# A nanobody against a FilR1 middle domain protein

The starting design is a 117-residue nanobody that sits mainly against two helical stretches of its target, the methanogenesis regulatory protein FilR1 middle domain-containing protein from Halobacteriales.

Target sequence, possibly a single domain: MEQHQSLIKYVLRSGARTAVLQAIVDGDETTQALLNRNLASESAVYNALTELENRGLIYSPRAKRWAPTGTGSVVCDLVREQRETEQALAIDADYWQRHDTAALPSTDVFRIADLVDATVVRATDTRPSQAVREIERRLETTTSASVIAPIFNERFSDALLDGLDDSGKSRLILGTNVLDSLLEEPSIPMNDELEVRVANVSFALTVTDDSLLLSLPLLDGSYDAGTELIADSERAHRRGTKLFEHVWNDAEPVADYIESLDDTVA

Starting nanobody: EVQLVESGGGLVQPGGSLTLSCAASGFTFSKYIMAWYRQAPGKKRELVAFILTPDWIYYMDSVKGRFTISRDNAKNSVYLQMNSLRAEDTAVYYCAAIKSGEPRKSWGQGTLVTVSS

Structure prediction before any mutation:
């Protein structure tokens, strides 16, 4: 029955097995390269190589060289995602207990593991605007932004507009329930530097030149202006960009949305 | 309650000009998107233009460069200046008021524009 146990558990139960498998998948092909990494004691590295090979996760194409099998690559990806997801959740457990992750689209373009390096910025009694101020600062310093706004925030629109004037093209998705904010004076001007679409969204997203900012709704569905997830890694930025594109591709230009509001009974 | 009253329709020769007006009452005019629609005999009602602000205006392709929509929030009015009129512009023109999040548009009763030699 040993052969029917989880390969993921088998790898995770040993720090040496986990580290050696990941190093081989990442391109450290020789036994000497693995030993030079100080992943574990020399004997633990040799034992891990034997154990991983016996389970069919790695193979030796030449003496003292190692490569992952197809099984080994898949298992490594799952182990990494699990560890990174647990790390992201552990950074701020209170945040994840109070916010609705179901607000994110059911898709593979963005995963909680992509937030492994994120931090949470919170309002406090003495700094009640801390989260909003951080978003403003990043919008004011970026050349372009991709923004999902489920609620209207004048400080965001002012910061976004201040950042439009040089070279970047920005895109904005407005929640359908806040479209009337475009009627306020001063309004968000439509120009070649800002393209606007509408969609039914419940989370806020800002993707700048190098950062991802995310605000999930609370479990009751309400917007939480008091917190912001911020990630500055290349990975988070790339995956946040894909998340924006996913929503953007389904969002409607304003004229198309206006057309959908016919006399037809709801 | 929302009331929209169109005026300014009539008979005009091809190449001529006409200005439509729509007077609004019963709501906070500045909070609504204002639009002109038209319906030719036997055809579906179609969006001609809408205006949120002077900086955010839409025109259908066939009227771009010939028609100009504007609004005056102080007078609760929206206008459609129609120049270089063509026979295919013949229709009943309707003023519409649109509020975000509401599934129904509010409509006027329409004003007839006939472009005929």
């Amino acid at each position: 029955m040993e052969q029917h146990q989880s390969l993921i558990k088998y790898v995770l139960r040993s720090g040496a097995r986990t580290a050696v498998l990941q190093a081989i998948v990442d391109g450290d092909e020789t036994t000497q390269a693995l030993l030079n990494r100080n992943l574990a004691s020399e004997s633990a590295v040799y034992n891990a190589l034997t154990e991983l090979e016996n389970r069919g996760l790695i193979y030796s194409p030449r003496a003292k060289r190692w490569a992952p099998t197809g099984t080994g690559s898949v298992v490594c990806d799952l182990v990494r995602e699990q560890r990174e997801t647990e790390q992201a959740l552990a950074i701020d457990a209170d945040y994840w207990q109070r916010h609705d992750t179901a607000a994110l689209p059911s898709t593979d373009v963005f995963r909680i593991a992509d937030l492994v390096d994120a931090t949470v910025v919170r309002a406090t009694d003495t700094r009640p605007s801390q989260a909003v101020r951080e978003i403003e600062r990043r919008l004011e310093t970026t050349t372009s932004a991709s923004v999902i706004a489920p609620i209207f925030n004048e400080r965001f629109s002012d910061a976004l507009l201040d950042g439009l004037d040089d070279s970047g093209k920005s895109r904005l998705i407005l929640g359908t329930n806040v479209l009337d904010s475009l009627l306020e004076e001063p309004s968000i001007p439509m120009n070649d530097e800002l393209e606007v679409r509408v969609a039914n969204v419940s989370f806020a997203l800002t993707v700048t030149d190098d950062s991802l900012l995310l605000s999930l709704p609370l479990l009751d569905g309400s917007y939480d202006a008091g917190t912001e997830l911020i990630a500055d890694s290349e990975r988070a930025h790339r995956r946040g960009t894909k998340l924006f594109e996913h929503v953007w591709n389904d969002a409607e230009p304003v004229a198309d949305y206006i057309e959908s509001l016919d006399d037809t009974v709801a | 309650e929302v009331q929209l009253v169109e005026s300014g329709g009539g008979l005009v020769q091809p190449g001529g000009s006409l200005t439509l007006s729509c007077a609004a009452s019963g709501f906070t005019f500045s909070k609504y998107i204002m639009a002109w629609y038209r319906q030719a005999p036997g055809k579906k009602r179609e969006l001609v233009a809408f205006i949120l602000t002077p900086d955010w205006i839409y025109y259908m392709d066939s009227v771009k460069g010939r028609f100009t929509i504007s609004r005056d929030n102080a007078k609760n009015s929206v206008y459609l200046q129609m120049n270089s009129l063509r026979a295919e512009d013949t229709a009943v023109y309707y003023c519409a008021a649109i509020k975000s999040g509401e599934p129904r548009k509010s409509w006027g009763q329409g004003t007839l524009v006939t472009v005929s030699s």

The binder's CDR2 loop meets a hydrophobic patch that includes target Leu182, Met190 and Val254, while CDR3 reaches target Leu179 and Leu261. Numbering runs sequentially along each chain, without an antibody scheme. All structures and binding effects here are computed, not measured.

Each variant makes one substitution in the baseline, the best design so far.

## CDR3 and CDR1 along the target's Leu179–Leu183 helix

Binder Ser100 touches target Leu179 and hydrogen-bonds to the Thr176 backbone. How does S100A alter recognition of the target?

Result: Predicted recognition is essentially unchanged, so the baseline stays. Alanine gives up the bond and rests against target Leu179 and Asp180.

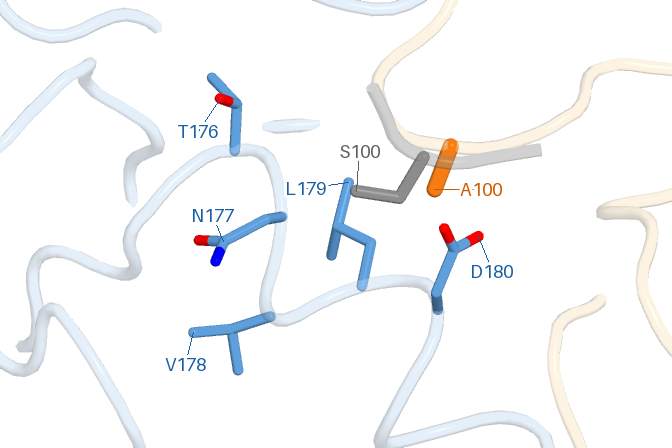
S100A, with the old side chain gray, the new one orange, and target Thr176 through Asp180 blue. Only one of the repeated predictions is pictured each time, with dashes for its possible hydrogen bonds; the text follows the consensus of the predictions, so the two can differ.

Binder Tyr32 only grazes target Leu183. How does Y32K change binding?

Result: It leaves predicted binding as is and is not kept. Lysine is just as peripheral, although binder Ser100 gains a hydrogen bond to the target's Asp180 backbone.

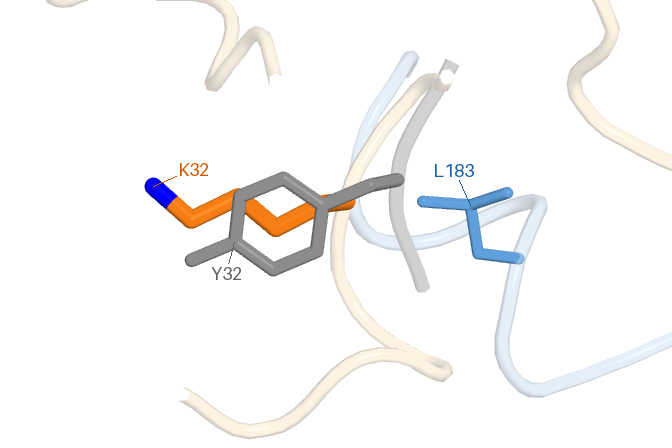
Y32K beside target Leu183.

S100V replaces the binder serine that contacts target Thr176 and Leu179. True or false: this variant and the baseline bind about equally?

Result: True in the prediction, and serine stays. Like alanine, valine meets target Leu179 and Asp180, suggesting that the bond to Thr176 is dispensable.

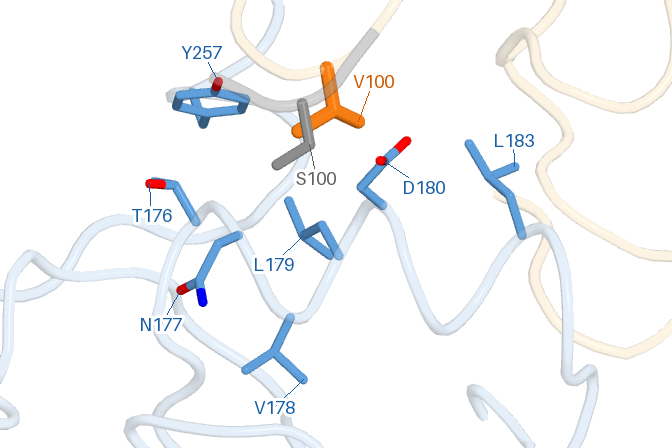
S100V with target Thr176 through Asp180, Leu183 and Tyr257.

## Around the target's Asp180, Leu182 and Val254

Binder Leu52 lies against target Leu182 and Leu183. Where does L52T land relative to the baseline?

Result: On par in predicted binding, so leucine remains. Threonine makes no consistent target contact, and the salt bridge from binder Lys31 to target Glu184 disappears. Apparently neither loss is critical.

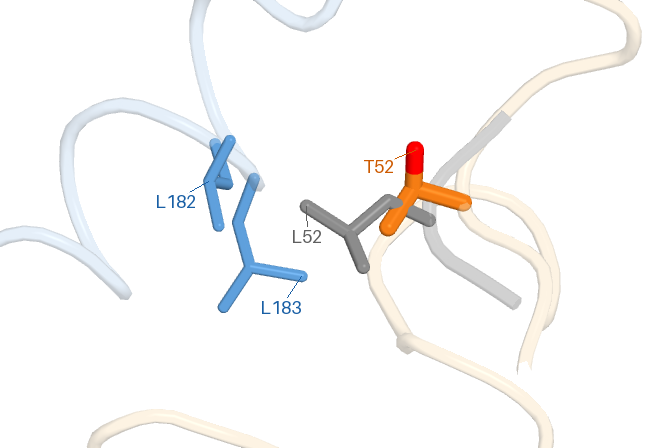
L52T with target Leu182 and Leu183.

Binder Trp56 nestles among target Leu182, Met190, Val196 and Val254. Up, down or flat: how does W56I affect binding?

Result: Predicted binding goes sharply down, and the variant is dropped. No reliable bound arrangement emerges, so its contacts are unknown. A smaller, branched side chain may be unable to cover the patch as an aromatic ring does.

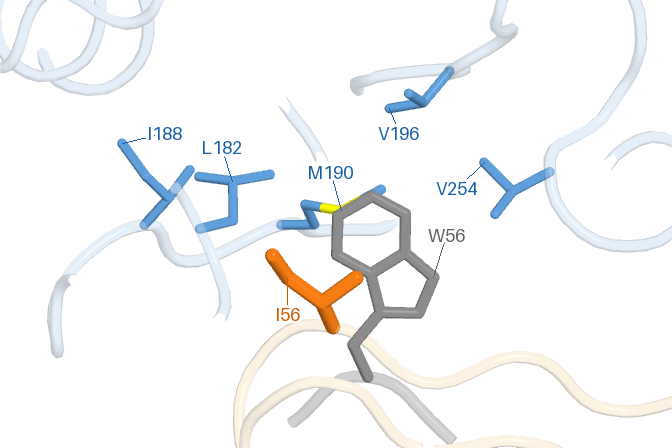
W56I with target Leu182, Ile188, Met190, Val196 and Val254.

Binder Gly101 makes only glancing contact with target Tyr257. What consequence does G101S have for binding?

Result: Predicted binding becomes stronger, and G101S joins the baseline. Serine hydrogen-bonds to target Asp180 through both backbone and side chain, while binder Lys105 gains a bond to the target's Glu259 backbone. Aspartate is a good hydrogen-bond acceptor, so the new pairing plausibly anchors CDR3.

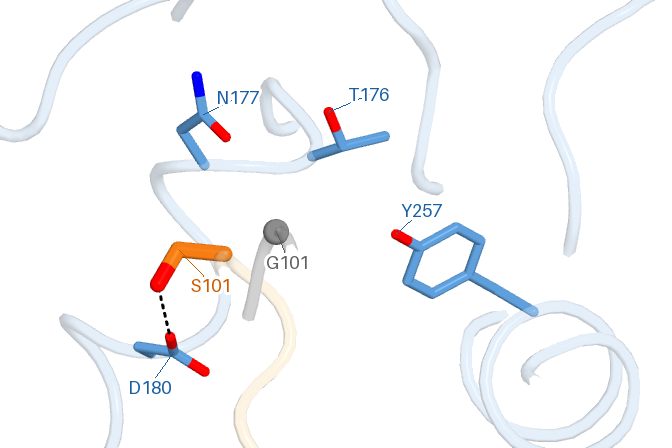
G101S with target Thr176, Asn177, Asp180 and Tyr257.

In this baseline, binder Trp56 touches target Leu182, Ile188, Met190 and Val196. How does W56F alter recognition?

Result: Modelled recognition improves, and W56F is carried forward. Phenylalanine trades target Ile188 for Val254 and keeps the other three partners. Among other shifts, binder Tyr37 gains a hydrogen bond to target Glu259. Given the isoleucine outcome, the patch seems to prefer an aromatic face, with the smaller ring fitting better.

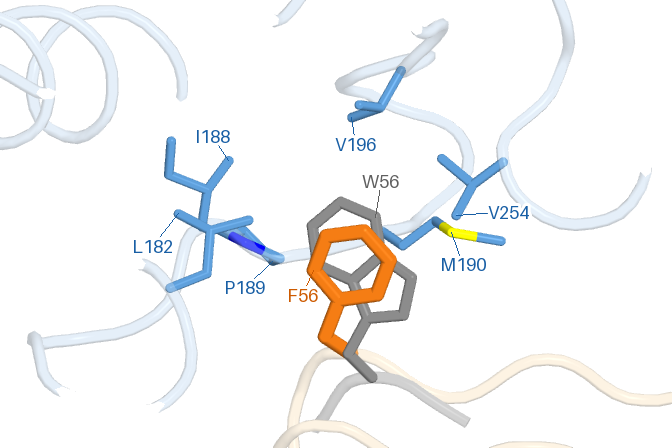
W56F with target Leu182, Ile188, Pro189, Met190, Val196 and Val254.

Binder Phe50 presses against target Val254, Ala255 and Ile258. Briefly, how does F50Y change binding?

Result: It severely erodes predicted binding, so phenylalanine stays. Tyrosine keeps the same partners, but binder Ile33, Leu47 and Phe56 lose contact with target Leu179, Glu259 and Val254, respectively. The added hydroxyl may be costly to bury against this nonpolar surface and may unsettle neighbouring packing.

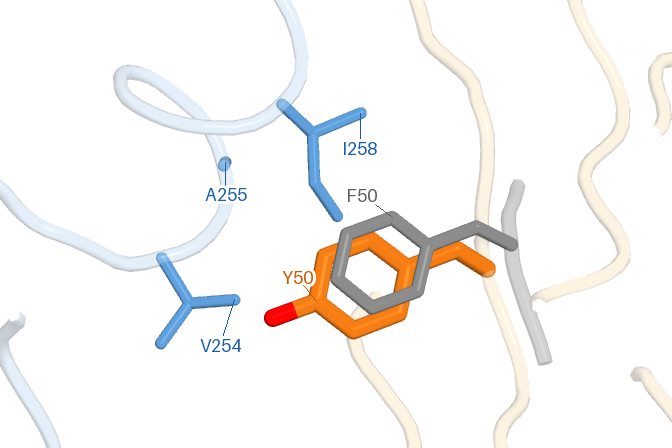
F50Y with target Val254, Ala255 and Ile258.

## The target's C-terminal segment and hydrophobic patch

Binder Lys105 forms a salt bridge with target Asp263, touches Ile258, and hydrogen-bonds to Ile258, Leu261, Asp262 and Thr264. True or false: K105V and the baseline bind about equally?

Result: True, as computed, and lysine is retained. Valine touches only target Leu261, while binder Tyr37 shifts from target Glu259 to Ile258 and Asp262. That rearrangement may compensate, or the lysine's polar contacts may add little net benefit.

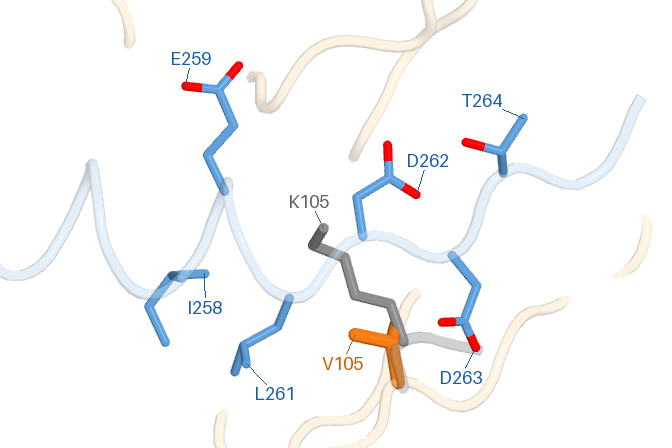
K105V with target Ile258, Glu259 and Leu261 through Thr264.

L52D puts a negative charge where binder Leu52 meets target Leu182 and Leu183. Where does this variant land relative to the baseline?

Result: Far below it in predicted binding, and it is discarded. The binder cannot be placed on the target with confidence. Since threonine is tolerated in an earlier baseline, the likely problem is a charge beside two leucines rather than lost packing alone.

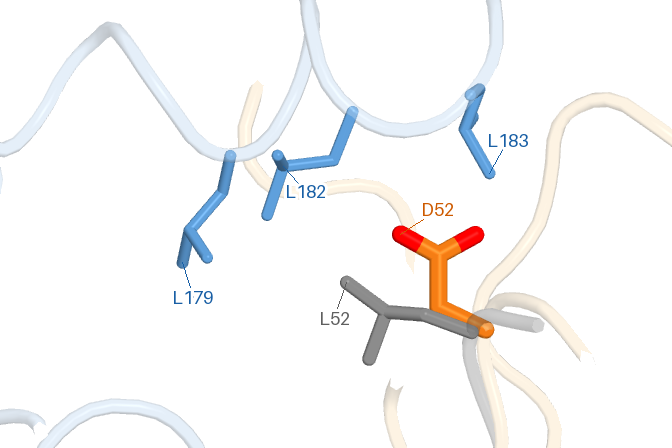
L52D with target Leu179, Leu182 and Leu183.

Binder Pro103 shares a backbone-to-backbone hydrogen bond with target Asp262. Does P103R send binding up, down or leave it flat?

Result: Up in the prediction, so P103R enters the baseline. Arginine keeps that bond, adds one to the target's Ser260 backbone and lies against Leu261. Nearby, binder Lys99 gains contact with target Asp180, and binder Ser100 swaps a hydrogen bond to Asp180 for one to target Tyr257. Arginine's long stem and polar tip may help, as may freeing the loop from proline.

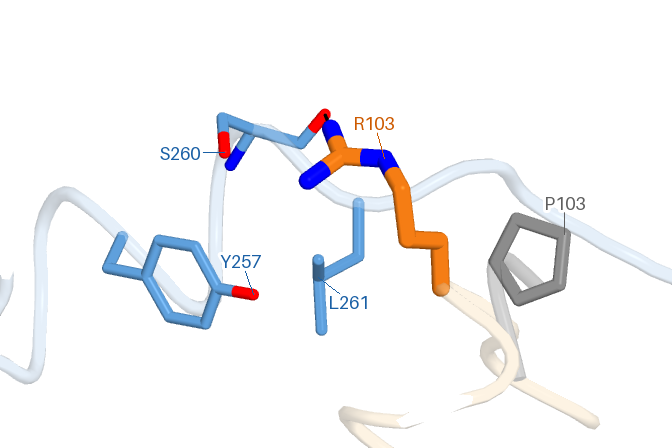
P103R with target Tyr257, Ser260 and Leu261.

Binder Tyr58 rests on target Ala255. What does Y58W do to binding?

Result: Predicted binding is about the same, and tyrosine stays. Tryptophan reaches target Met190 as well as Ala255, but the extra contact brings no evident benefit.

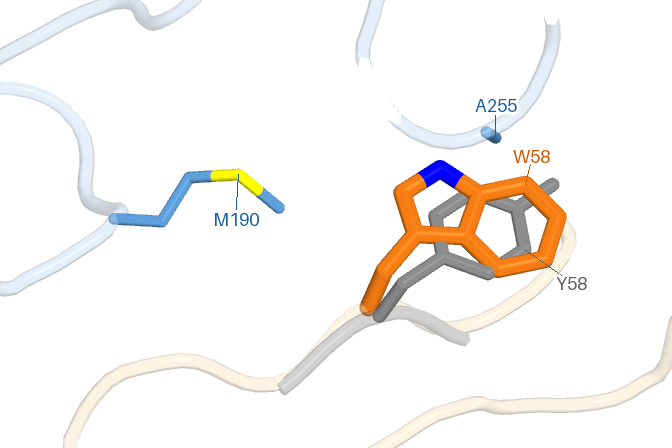
Y58W with target Met190 and Ala255.

## The CDR1 rim and the CDR3 loop

Binder Tyr32 still only brushes target Leu183. How does Y32N alter recognition?

Result: Computed recognition holds level, and the baseline stands. Asparagine also skims Leu183, while binder Lys99 loses its contact with target Asp180. As with lysine, this position seems too peripheral to matter much.

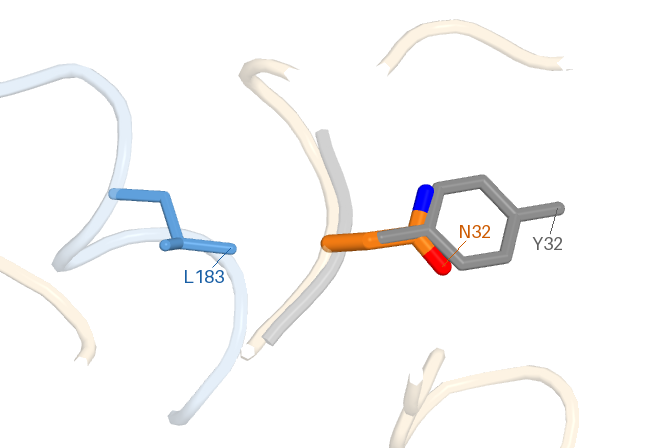
Y32N beside target Leu183.

Binder Ile98 scarcely reaches target Ile258 and Leu261. In short, how does I98F change binding?

Result: It erodes predicted binding and is not adopted. Phenylalanine packs against both residues, while binder Lys105 exchanges its packing against target Leu261 for a hydrogen bond to that residue's backbone. Crowding is possible, but the contacts do not clearly explain the decline.

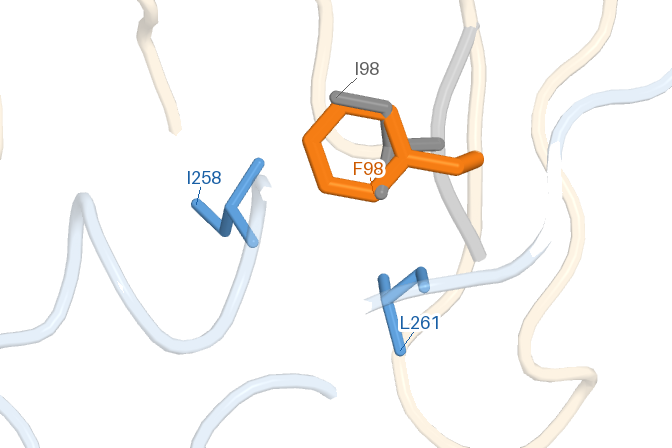
I98F with target Ile258 and Leu261.

Binder Ser30 lies at the fringe of target Leu183. True or false: S30T binds about as well as the baseline?

Result: True, as modelled, so serine remains. Threonine hardly engages Leu183 either, which probably explains the tie, though binder Lys99 loses contact with target Asp180.

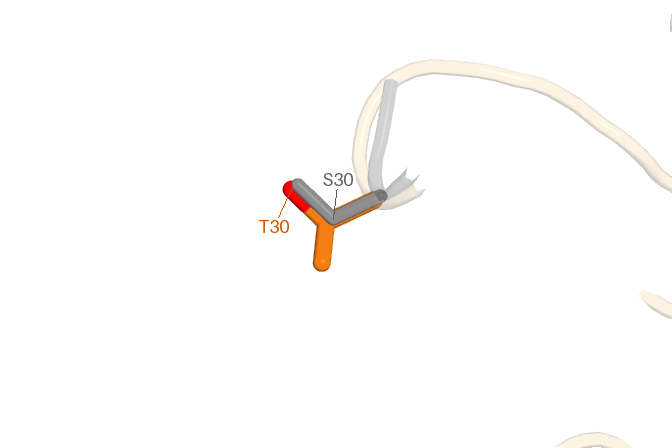
S30T, with no target residue near enough to draw.

Binder Ser101 bonds to target Asp180 through its backbone and its hydroxyl. Where does S101V land relative to the baseline?

Result: On par in expected binding, and serine is kept. Valine preserves the backbone bond and touches target Asn177 and Asp180, while binder Lys99 loses its Asp180 contact. The advantage over glycine may therefore lie in the backbone bond, or packing may make up for the missing hydroxyl.

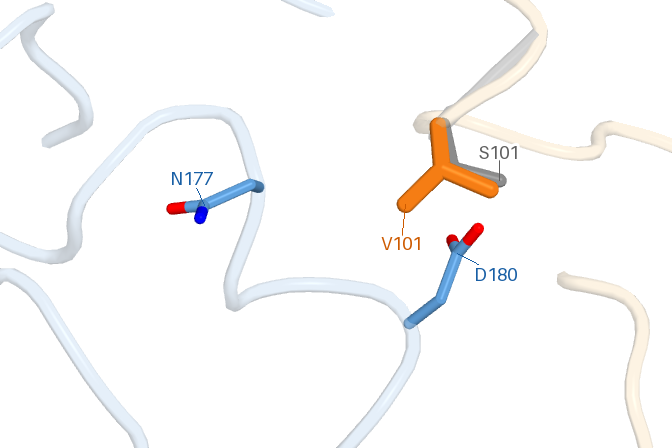
S101V with target Asn177 and Asp180.

## The whole interface

The best design carries G101S, W56F and P103R. It is predicted to bind far better than the starting nanobody, with moderate confidence in the modelled interface.

Final sequence: EVQLVESGGGLVQPGGSLTLSCAASGFTFSKYIMAWYRQAPGKKRELVAFILTPDFIYYMDSVKGRFTISRDNAKNSVYLQMNSLRAEDTAVYYCAAIKSSERRKSWGQGTLVTVSS

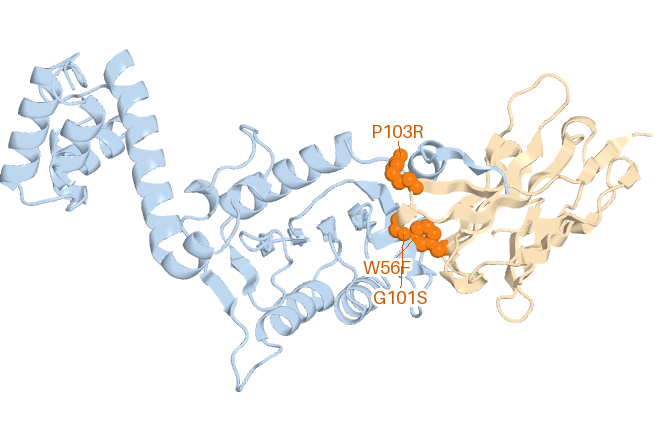
The final complex, with the target pale blue, the binder pale orange and the substituted side chains as orange spheres.

What does this target want from a binder? The predictions favor a nonpolar CDR2 core, with binder Phe50 against target Val254, Ala255 and Ile258, and an aromatic ring at binder position 56, preferably phenylalanine, against target Leu182, Met190 and Val196. In CDR3 they favor serine or valine at 101, bonding through its backbone to target Asp180, and arginine at 103 beside target Ser260 and Leu261.

Binder positions 30, 32, 58, 100 and 105 tolerate the substitutions tried without clear gain. The predictions argue strongly against an added hydroxyl at binder position 50, a negative charge at 52 and isoleucine at 56, and less strongly against a bulky ring at 98.